The target is a small secreted protein from Xylariales fungi, or possibly one domain of it: MQFSTTFNAIMALALGSNAASINARQEPMVASINTYNTAECSDLPQNGIELLSESVGKCGSYEWELLGVMPYIFESNCTFTVYSGADCSGTSTDVDSFICAESGESYKLTC

The starting binder is a nanobody: QVQLQESGGGLVQAGGSLRLSCAVSGSIGTIDRMGWYRQAPGKQREFVASITSGGITDYRDSVKGRFTISRDNAKNTVYLQMNSLKPEDTAVYYCNAVIRNPRDPHGRFFYWGQGTQVTVSS

Folding the sequences together gives this model.
């Protein structure tokens, strides 16, 4: 599987060509999450999630069906966590950048 | 449910033209950005063009002057006019949209279409 190369290319291209100008008007992006139809992240990534600084500390839910997630965390003091239940309930799992995890029902980025 | 539907791909001779379309349905949020990416066999998916809701465009250097991206905000549709096509433009072209849900504080959601094949013969 070549997902790490695809992940980086997709994430980089999603920001567009003028990141400095975008950052001056918007909350900075803190993490990018690829999502997958498999729990092992073995297919090409599907839709993704861009987490902005305004998302920190807030529980998120998925907008589509998925089984696996792979984060890329831009800030070294931040942690991406997936939860087995909705609204960040149930069993939690911290996921390092470029590591595949089962998606669970919800997620949170804490810094 | 957000869905992206591409159309307009096909087989064309080198030097020819194609116009791709992609319509976004099911969005309850602002579509911040729409764009096109492409993937040839054995290669990584690569950026082609993007357009913001305010009309700011960006292009991969190798397509500047040949490709034009445009959007119809009333129809939530993005277009890619591809002129002077070359065999190296052969790829599956994917539409993408970046959508911010105002009721969801978690950032922006990045959606892909299923792709449309463009084949340029010499």
């Amino acid at each position: 599987m070549q997902f790490s190369t695809t992940f980086n290319a997709i994430m980089a291209l999603a920001l567009g060509s003028n990141a400095a100008s975008i950052n001056a008007r918007q909350e900075p992006m803190v993490a990018s999450i690829n999502t997958y139809n498999t729990a092992e992240c073995s297919d090409l990534p599907q839709n993704g999630i861009e987490l902005l600084s305004e998302s920190v500390g807030k529980c998120g839910s998925y907008e589509w069906e998925l089984l696996g997630v792979m984060p890329y965390i831009f800030e070294s003091n931040c942690t991406f966590t997936v939860y087995s239940g909705a609204d960040c309930s149930g069993t939690s799992t911290d996921v390092d950048s470029f590591i595949c995890a089962e998606s669970g029902e919800s997620y949170k980025l804490t810094c | 449910q957000v869905q992206l539907q591409e159309s307009g791909g096909g087989l064309v001779q080198a030097g020819g033209s194609l116009r791709l379309s992609c319509a976004v349905s099911g969005s309850i949020g602002t579509i911040d950005r729409m764009g096109w990416y492409r993937q040839a066999p054995g290669k990584q998916r690569e950026f082609v063009a993007s357009i913001t809701s305010g009309g700011i465009t960006d292009y991969r250097d190798s397509v500047k002057g040949r490709f034009t991206i445009s959007r119809d905000n009333a129809k939530n549709t993005v277009y890619l006019q591809m002129n002077s096509l070359k065999p190296e433009d052969t790829a599956v072209y994917y539409c993408n949209a970046v959508i911010r849900n105002p009721r969801d504080p978690h950032g922006r959601f990045f959606y892909w279409g299923q792709g449309t094949q463009v084949t340029v013969s010499s």

The site centres on the target's strand from Q46 to L52. The binder's CDR3 loop pairs backbone to backbone with G48 and E50 there, and reaches toward the target's S55, K58, E63 and W64. Numbering is sequential along each chain, with no antibody scheme applied.

Nothing here is measured: structures and binding effects alike are computational predictions. Each mutant is made from, and compared with, the baseline, meaning the best design so far.

## Mutant 1

Q: Could R108G boost the binder's affinity for the target?

A: No, it is predicted to reduce binding greatly, and is dropped. In CDR3, R108 packs against the target's E50 and L52 and holds E50 through a salt bridge and a backbone hydrogen bond. With glycine, no reliable pose emerges, probably because the charge and packing surface are gone.

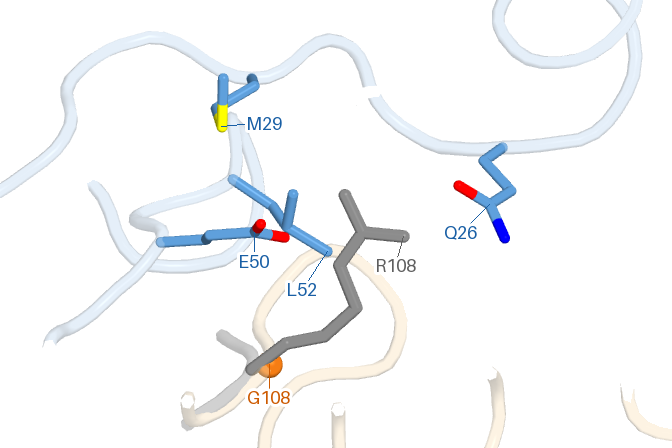
R108G overlaid on the earlier pose near target E50 and L52, with the old side chain gray, the new residue orange and the target blue. Here and below, any dashes link polar atoms that lie close in one sampled model; only those that persist from model to model count as bonds in the text.

## Mutant 2

Q: Good or bad for binding: P105S with F110R?

A: Good, by a large predicted margin, and this becomes the baseline. Both lie in CDR3, and the pose moves. P105 has no stable contact, whereas serine hydrogen-bonds to the target's K58. R110 keeps phenylalanine's backbone bond and packing with target G48, adding hydrogen bonds to S32 and N34 and a salt bridge to E50. Polar side chains seem to suit these polar partners, though neither mutation is tested alone.

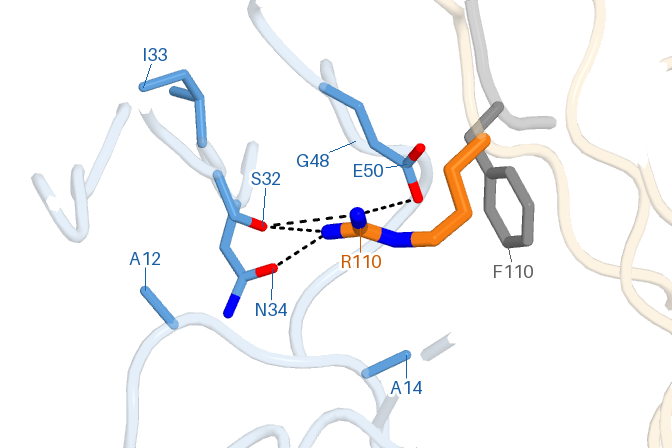
F110R beside target S32, N34, G48 and E50.

## Mutant 3

Q: Will G54I let the binder engage the target more strongly?

A: No, about as strongly in the prediction, so the baseline stands. The pose changes, but neither glycine nor isoleucine at this CDR2 position makes lasting contact with the target.

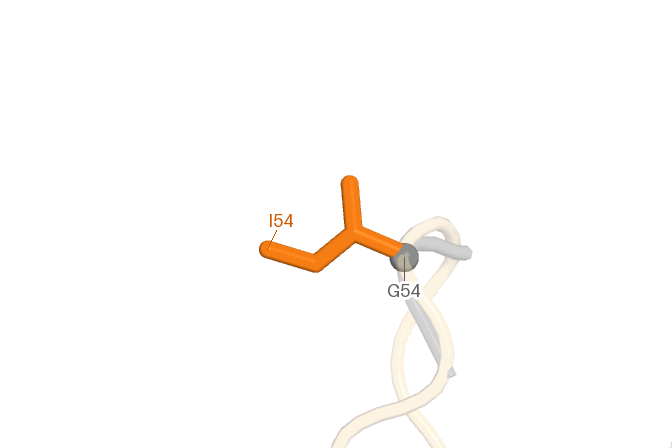
G54I, with the old binder overlaid on the new pose and no target residue close enough to draw.

## Mutant 4

Q: How does D58T affect binding?

A: Neutrally: predicted binding is about unaltered, and the mutation is not kept. Neither side chain at this CDR2 position engages the target steadily. As the pose adjusts, the binder's R103 gains a salt bridge to target E63, while its H106 loses packing on target C59.

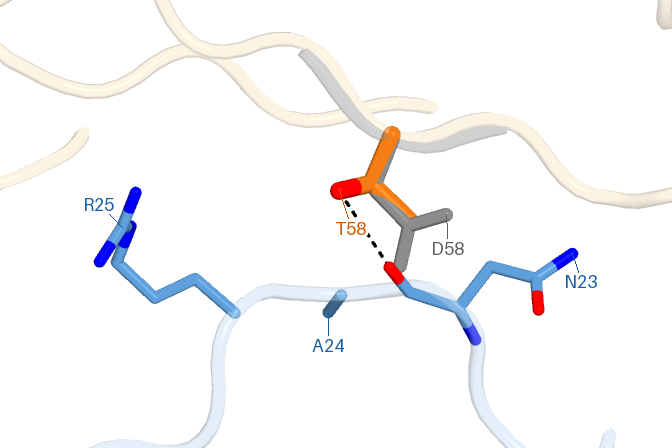
D58T near target N23, A24 and R25, with the old binder overlaid on the new pose.

## Mutant 5

Q: Do D32E, R103K and F109I together favour binding or disfavour it?

A: They are predicted to favour it, and all enter the baseline. In CDR1, E32 now grazes the target's Q26. In CDR3, position 103 has no firm contact before or after, and I109 keeps phenylalanine's packing on target W64 but gives up I49 and E63. In the altered pose, the binder's H106 trades target C59 for packing on S55, and its D104 no longer sits close to target E63. Relief of that repulsion may help, but no single mutation can take the credit.

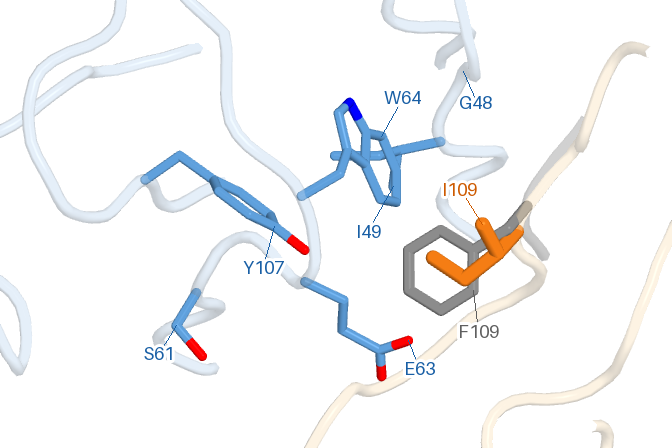
F109I near target I49, E63 and W64.

## Mutant 6

Q: Could E32A with R108K strengthen binding?

A: No, the pair is expected to weaken it sharply, and is discarded. No dependable pose is found. The binder's E32 only brushes target Q26, whereas R108 holds E50 and L52 and, in this baseline, hydrogen-bonds to the backbone of target E27. Lysine keeps the charge but lacks arginine's flat, multiply hydrogen-bonding tip, making it the likelier cause.

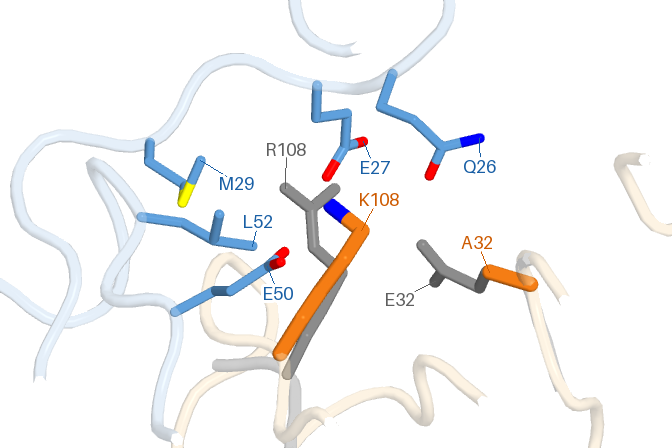
R108K and E32A overlaid on the earlier pose near target Q26, E27, E50 and L52.

## Mutant 7

Q: Good or bad for binding: E32L, D58S and R108K?

A: Very bad, by prediction, and none is kept. Again the complex has no trustworthy pose. In the baseline, the binder's D58 now hydrogen-bonds to target S21 and packs on R25, so its replacement could contribute. Still, a similar result with a different residue at binder position 32 points toward the shared R108K.

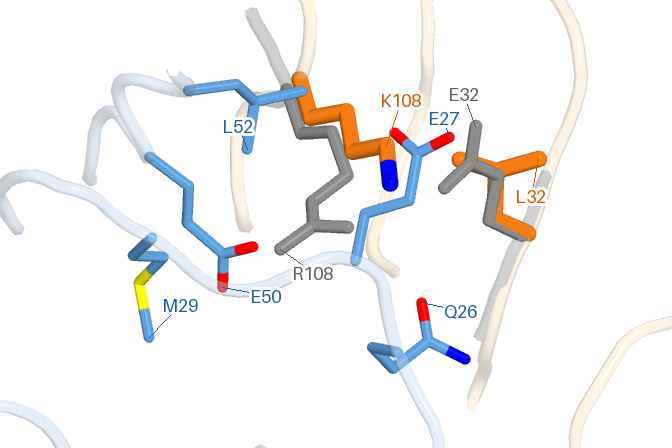
R108K and E32L overlaid on the earlier pose near target Q26, E27, E50 and L52.

## Mutant 8

Q: Will D58T with R108S let the binder engage more strongly?

A: No, far less strongly as modelled, with no convincing pose, so the baseline holds. Serine is too short and uncharged to reproduce arginine's hold on target E50 and L52. D58T is neutral in mutant 4, although the aspartate has no steady contacts to lose there. Losing R108 is the likelier explanation.

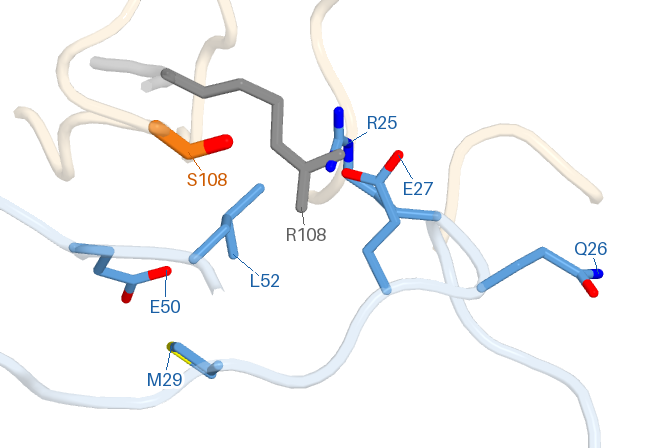
R108S near target E27, M29, E50 and L52.

## Mutant 9

Q: What is the effect of D58S with R110Y?

A: Strongly unfavourable: predicted binding suffers, and both are dropped. The binder's S58 gives up target S21 and R25 and merely skims I22. Y110 retains the hydrogen bonds to target S32, N34 and G48, adds one to I33's backbone and packs along N47 to E50, but cannot form the E50 salt bridge. The shifted pose also returns binder D104 to the vicinity of target E63. Charge pairing may matter more than extra packing here, though the mutations are not separated.

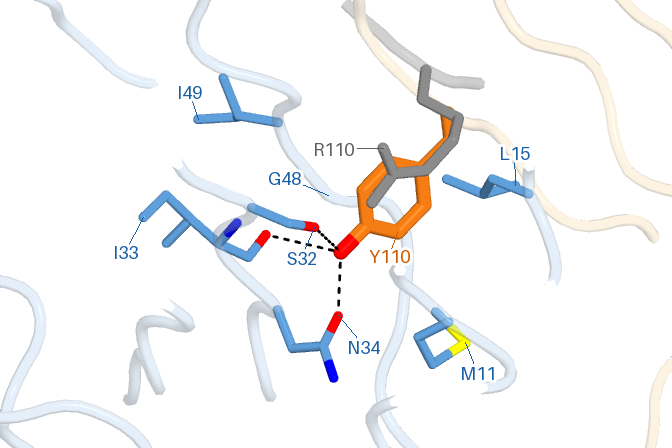
R110Y among target S32, I33, N34, G48 and I49.

## Mutant 10

Q: Does G107V favour binding or disfavour it?

A: It favours predicted binding and joins the baseline. This CDR3 glycine only skims the target, while valine packs on target L51, a plausible hydrophobic gain. The pose also rearranges: binder K103 forms a salt bridge with target E63, H106 gains target E27 while losing its S55 hydrogen bond and K58 packing, and R100 loses a salt bridge to target E54.

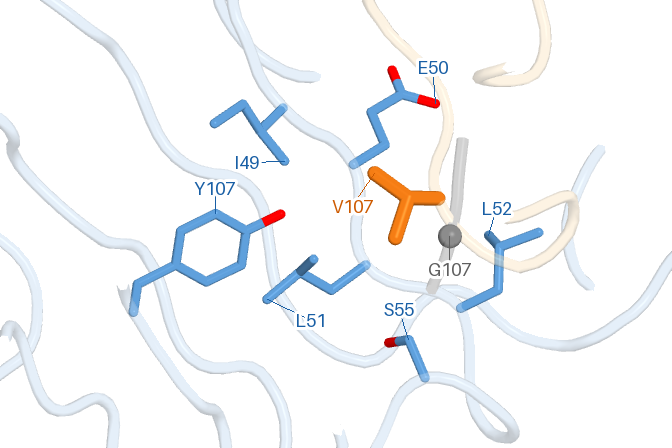
G107V beside target I49, L51 and L52.

## Mutant 11

Q: Could H106G boost affinity?

A: No, predicted binding stays level, and histidine remains. Glycine loses this CDR3 side chain's contacts with target E27, E54 and S55 but keeps the backbone bond to L52. In the new pose, binder K103 and V107 lose packing, while S105 hydrogen-bonds to target E54. The histidine side chain appears dispensable.

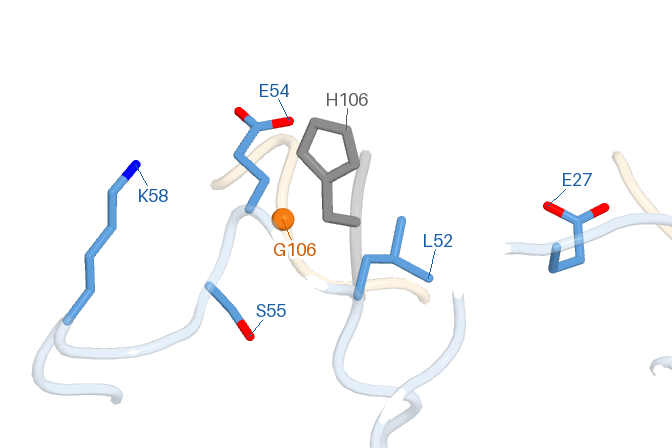
H106G near target E27, L52, E54 and S55.

## Mutant 12

Q: Good or bad for binding: G54D with D104L?

A: Neither, the prediction suggests, and the baseline is unchanged. Binder position 54 still has no steady contact, and position 104 in CDR3 goes from grazing target K58 to grazing E63. The binder loses its K103 salt bridge and H106's hydrogen bond to target E27. New contacts, from binder E32 and R33 to target Q26 and from binder F47 to target N18, may compensate.

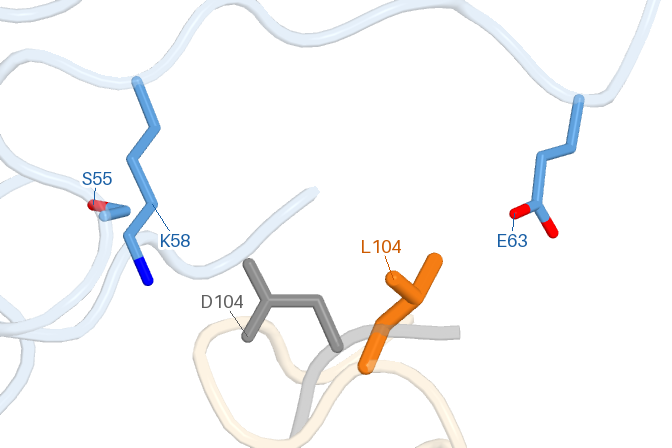
D104L near target S55, K58 and E63.

## Mutant 13

Q: Will P102K, D104L and H106G let the binder engage more strongly?

A: No, modelled binding is about as strong, and none is carried forward. Within CDR3, position 102 stays without stable contact, L104 brushes target C59 to S61 and Y107, and G106 keeps only its backbone bond to target L52. The pose moves and K103 releases target E63. Binder R100, N101 and S105 gain polar contacts with target E27, E63 and K58 respectively, perhaps balancing the losses.

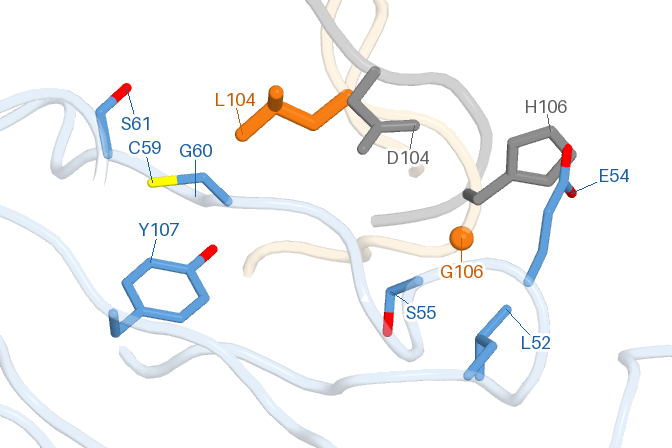
H106G and D104L near target L52, S55, C59 and S61.

## Mutant 14

Q: How does D104L alone affect binding?

A: Unfavourably: predicted binding falls, so aspartate stays. In a shifted pose, leucine packs on target E63, a poor chemical match, and binder K103 loses its salt bridge there. Binder H106 swaps target E27 for K58. Mutants 12 and 13 lose the same bridge without a penalty, so that loss alone cannot explain the result.

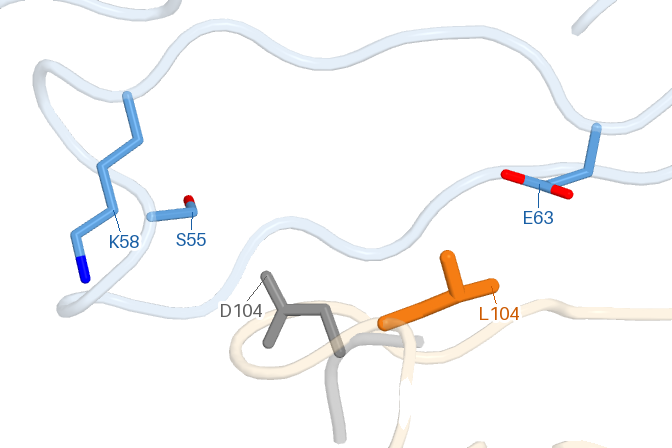
D104L beside target S55, K58 and E63.

## Mutant 15

Q: Does D58R favour binding or disfavour it?

A: Neither, it seems from the prediction, and it is left out. In this baseline, the binder's D58 only grazes target S17, and arginine just brushes S17 and N18. Such slight contact probably explains why reversing the charge matters little.

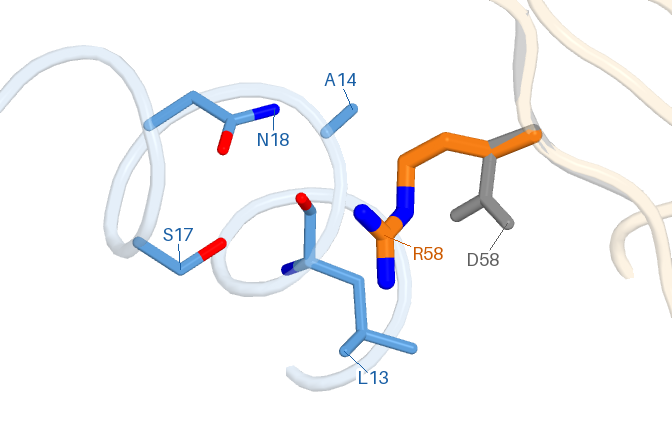
D58R near target S17 and N18, with the old binder overlaid on the new pose.

## Mutant 16

Q: Could R33K, S50G and Y111E together strengthen binding?

A: No, they are predicted to weaken it greatly, and are discarded. In CDR1, K33 fails to keep arginine's salt bridge to target E50. In CDR2, G50 loses serine's faint touch on target N18. In CDR3, E111 replaces tyrosine's packing on target N47 with a hydrogen bond. The pose shifts, and binder I109 gains packing on target E63. The lost bridge and an added negative charge facing an acidic site are both plausible causes.

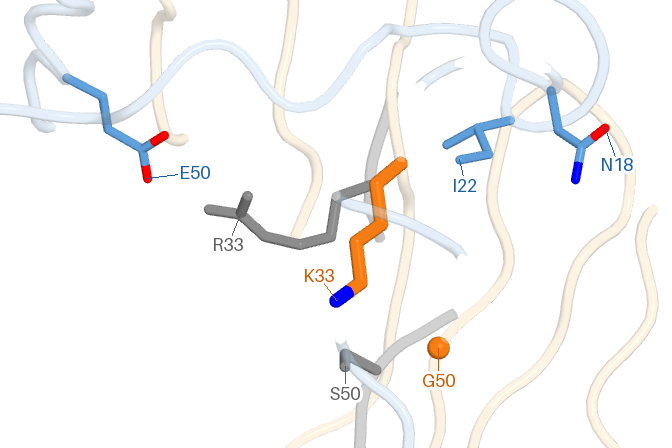
R33K and S50G near target N18, I22 and E50.

## The final design

The best design is mutant 10, which carries D32E, R103K, P105S, G107V, F109I and F110R. It is predicted to bind far better than the start, with a confidently modelled interface.

Its sequence is: QVQLQESGGGLVQAGGSLRLSCAVSGSIGTIERMGWYRQAPGKQREFVASITSGGITDYRDSVKGRFTISRDNAKNTVYLQMNSLKPEDTAVYYCNAVIRNPKDSHVRIRYWGQGTQVTVSS

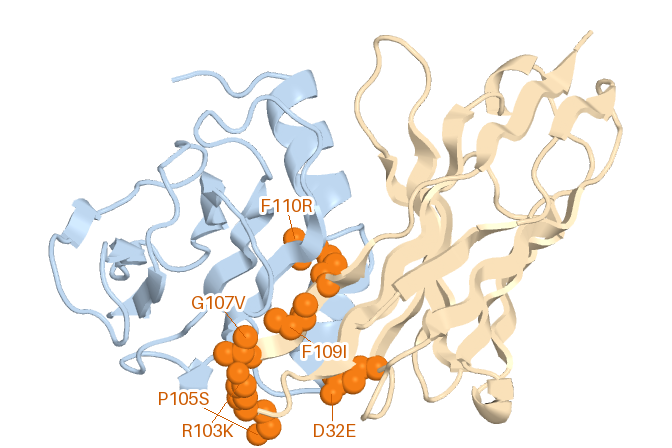
The final complex, with the target pale blue, the binder pale orange and the changed side chains as orange spheres.

## What the target wants

The predictions favour a CDR3 that pairs its backbone with the target's G48, E50 and L52, and arginines at binder positions 33, 108 and 110 around target E50. R108 has the firmest support, since every mutant lacking it loses a reliable pose. R110 also bonds to target S32 and N34.

Around this core, they favour valine at binder position 107 against target L51. The best design also sets hydrophobic I109 against target W64, aromatic Y111 against N47 and positive K103 against E63, though none of these is tested alone. Binder positions 54, 58 and 106 tolerate the single mutations tried.

The predictions argue against replacing the core arginines, even with lysine, and against D104L on its own. Additional contacts do not by themselves ensure stronger predicted binding.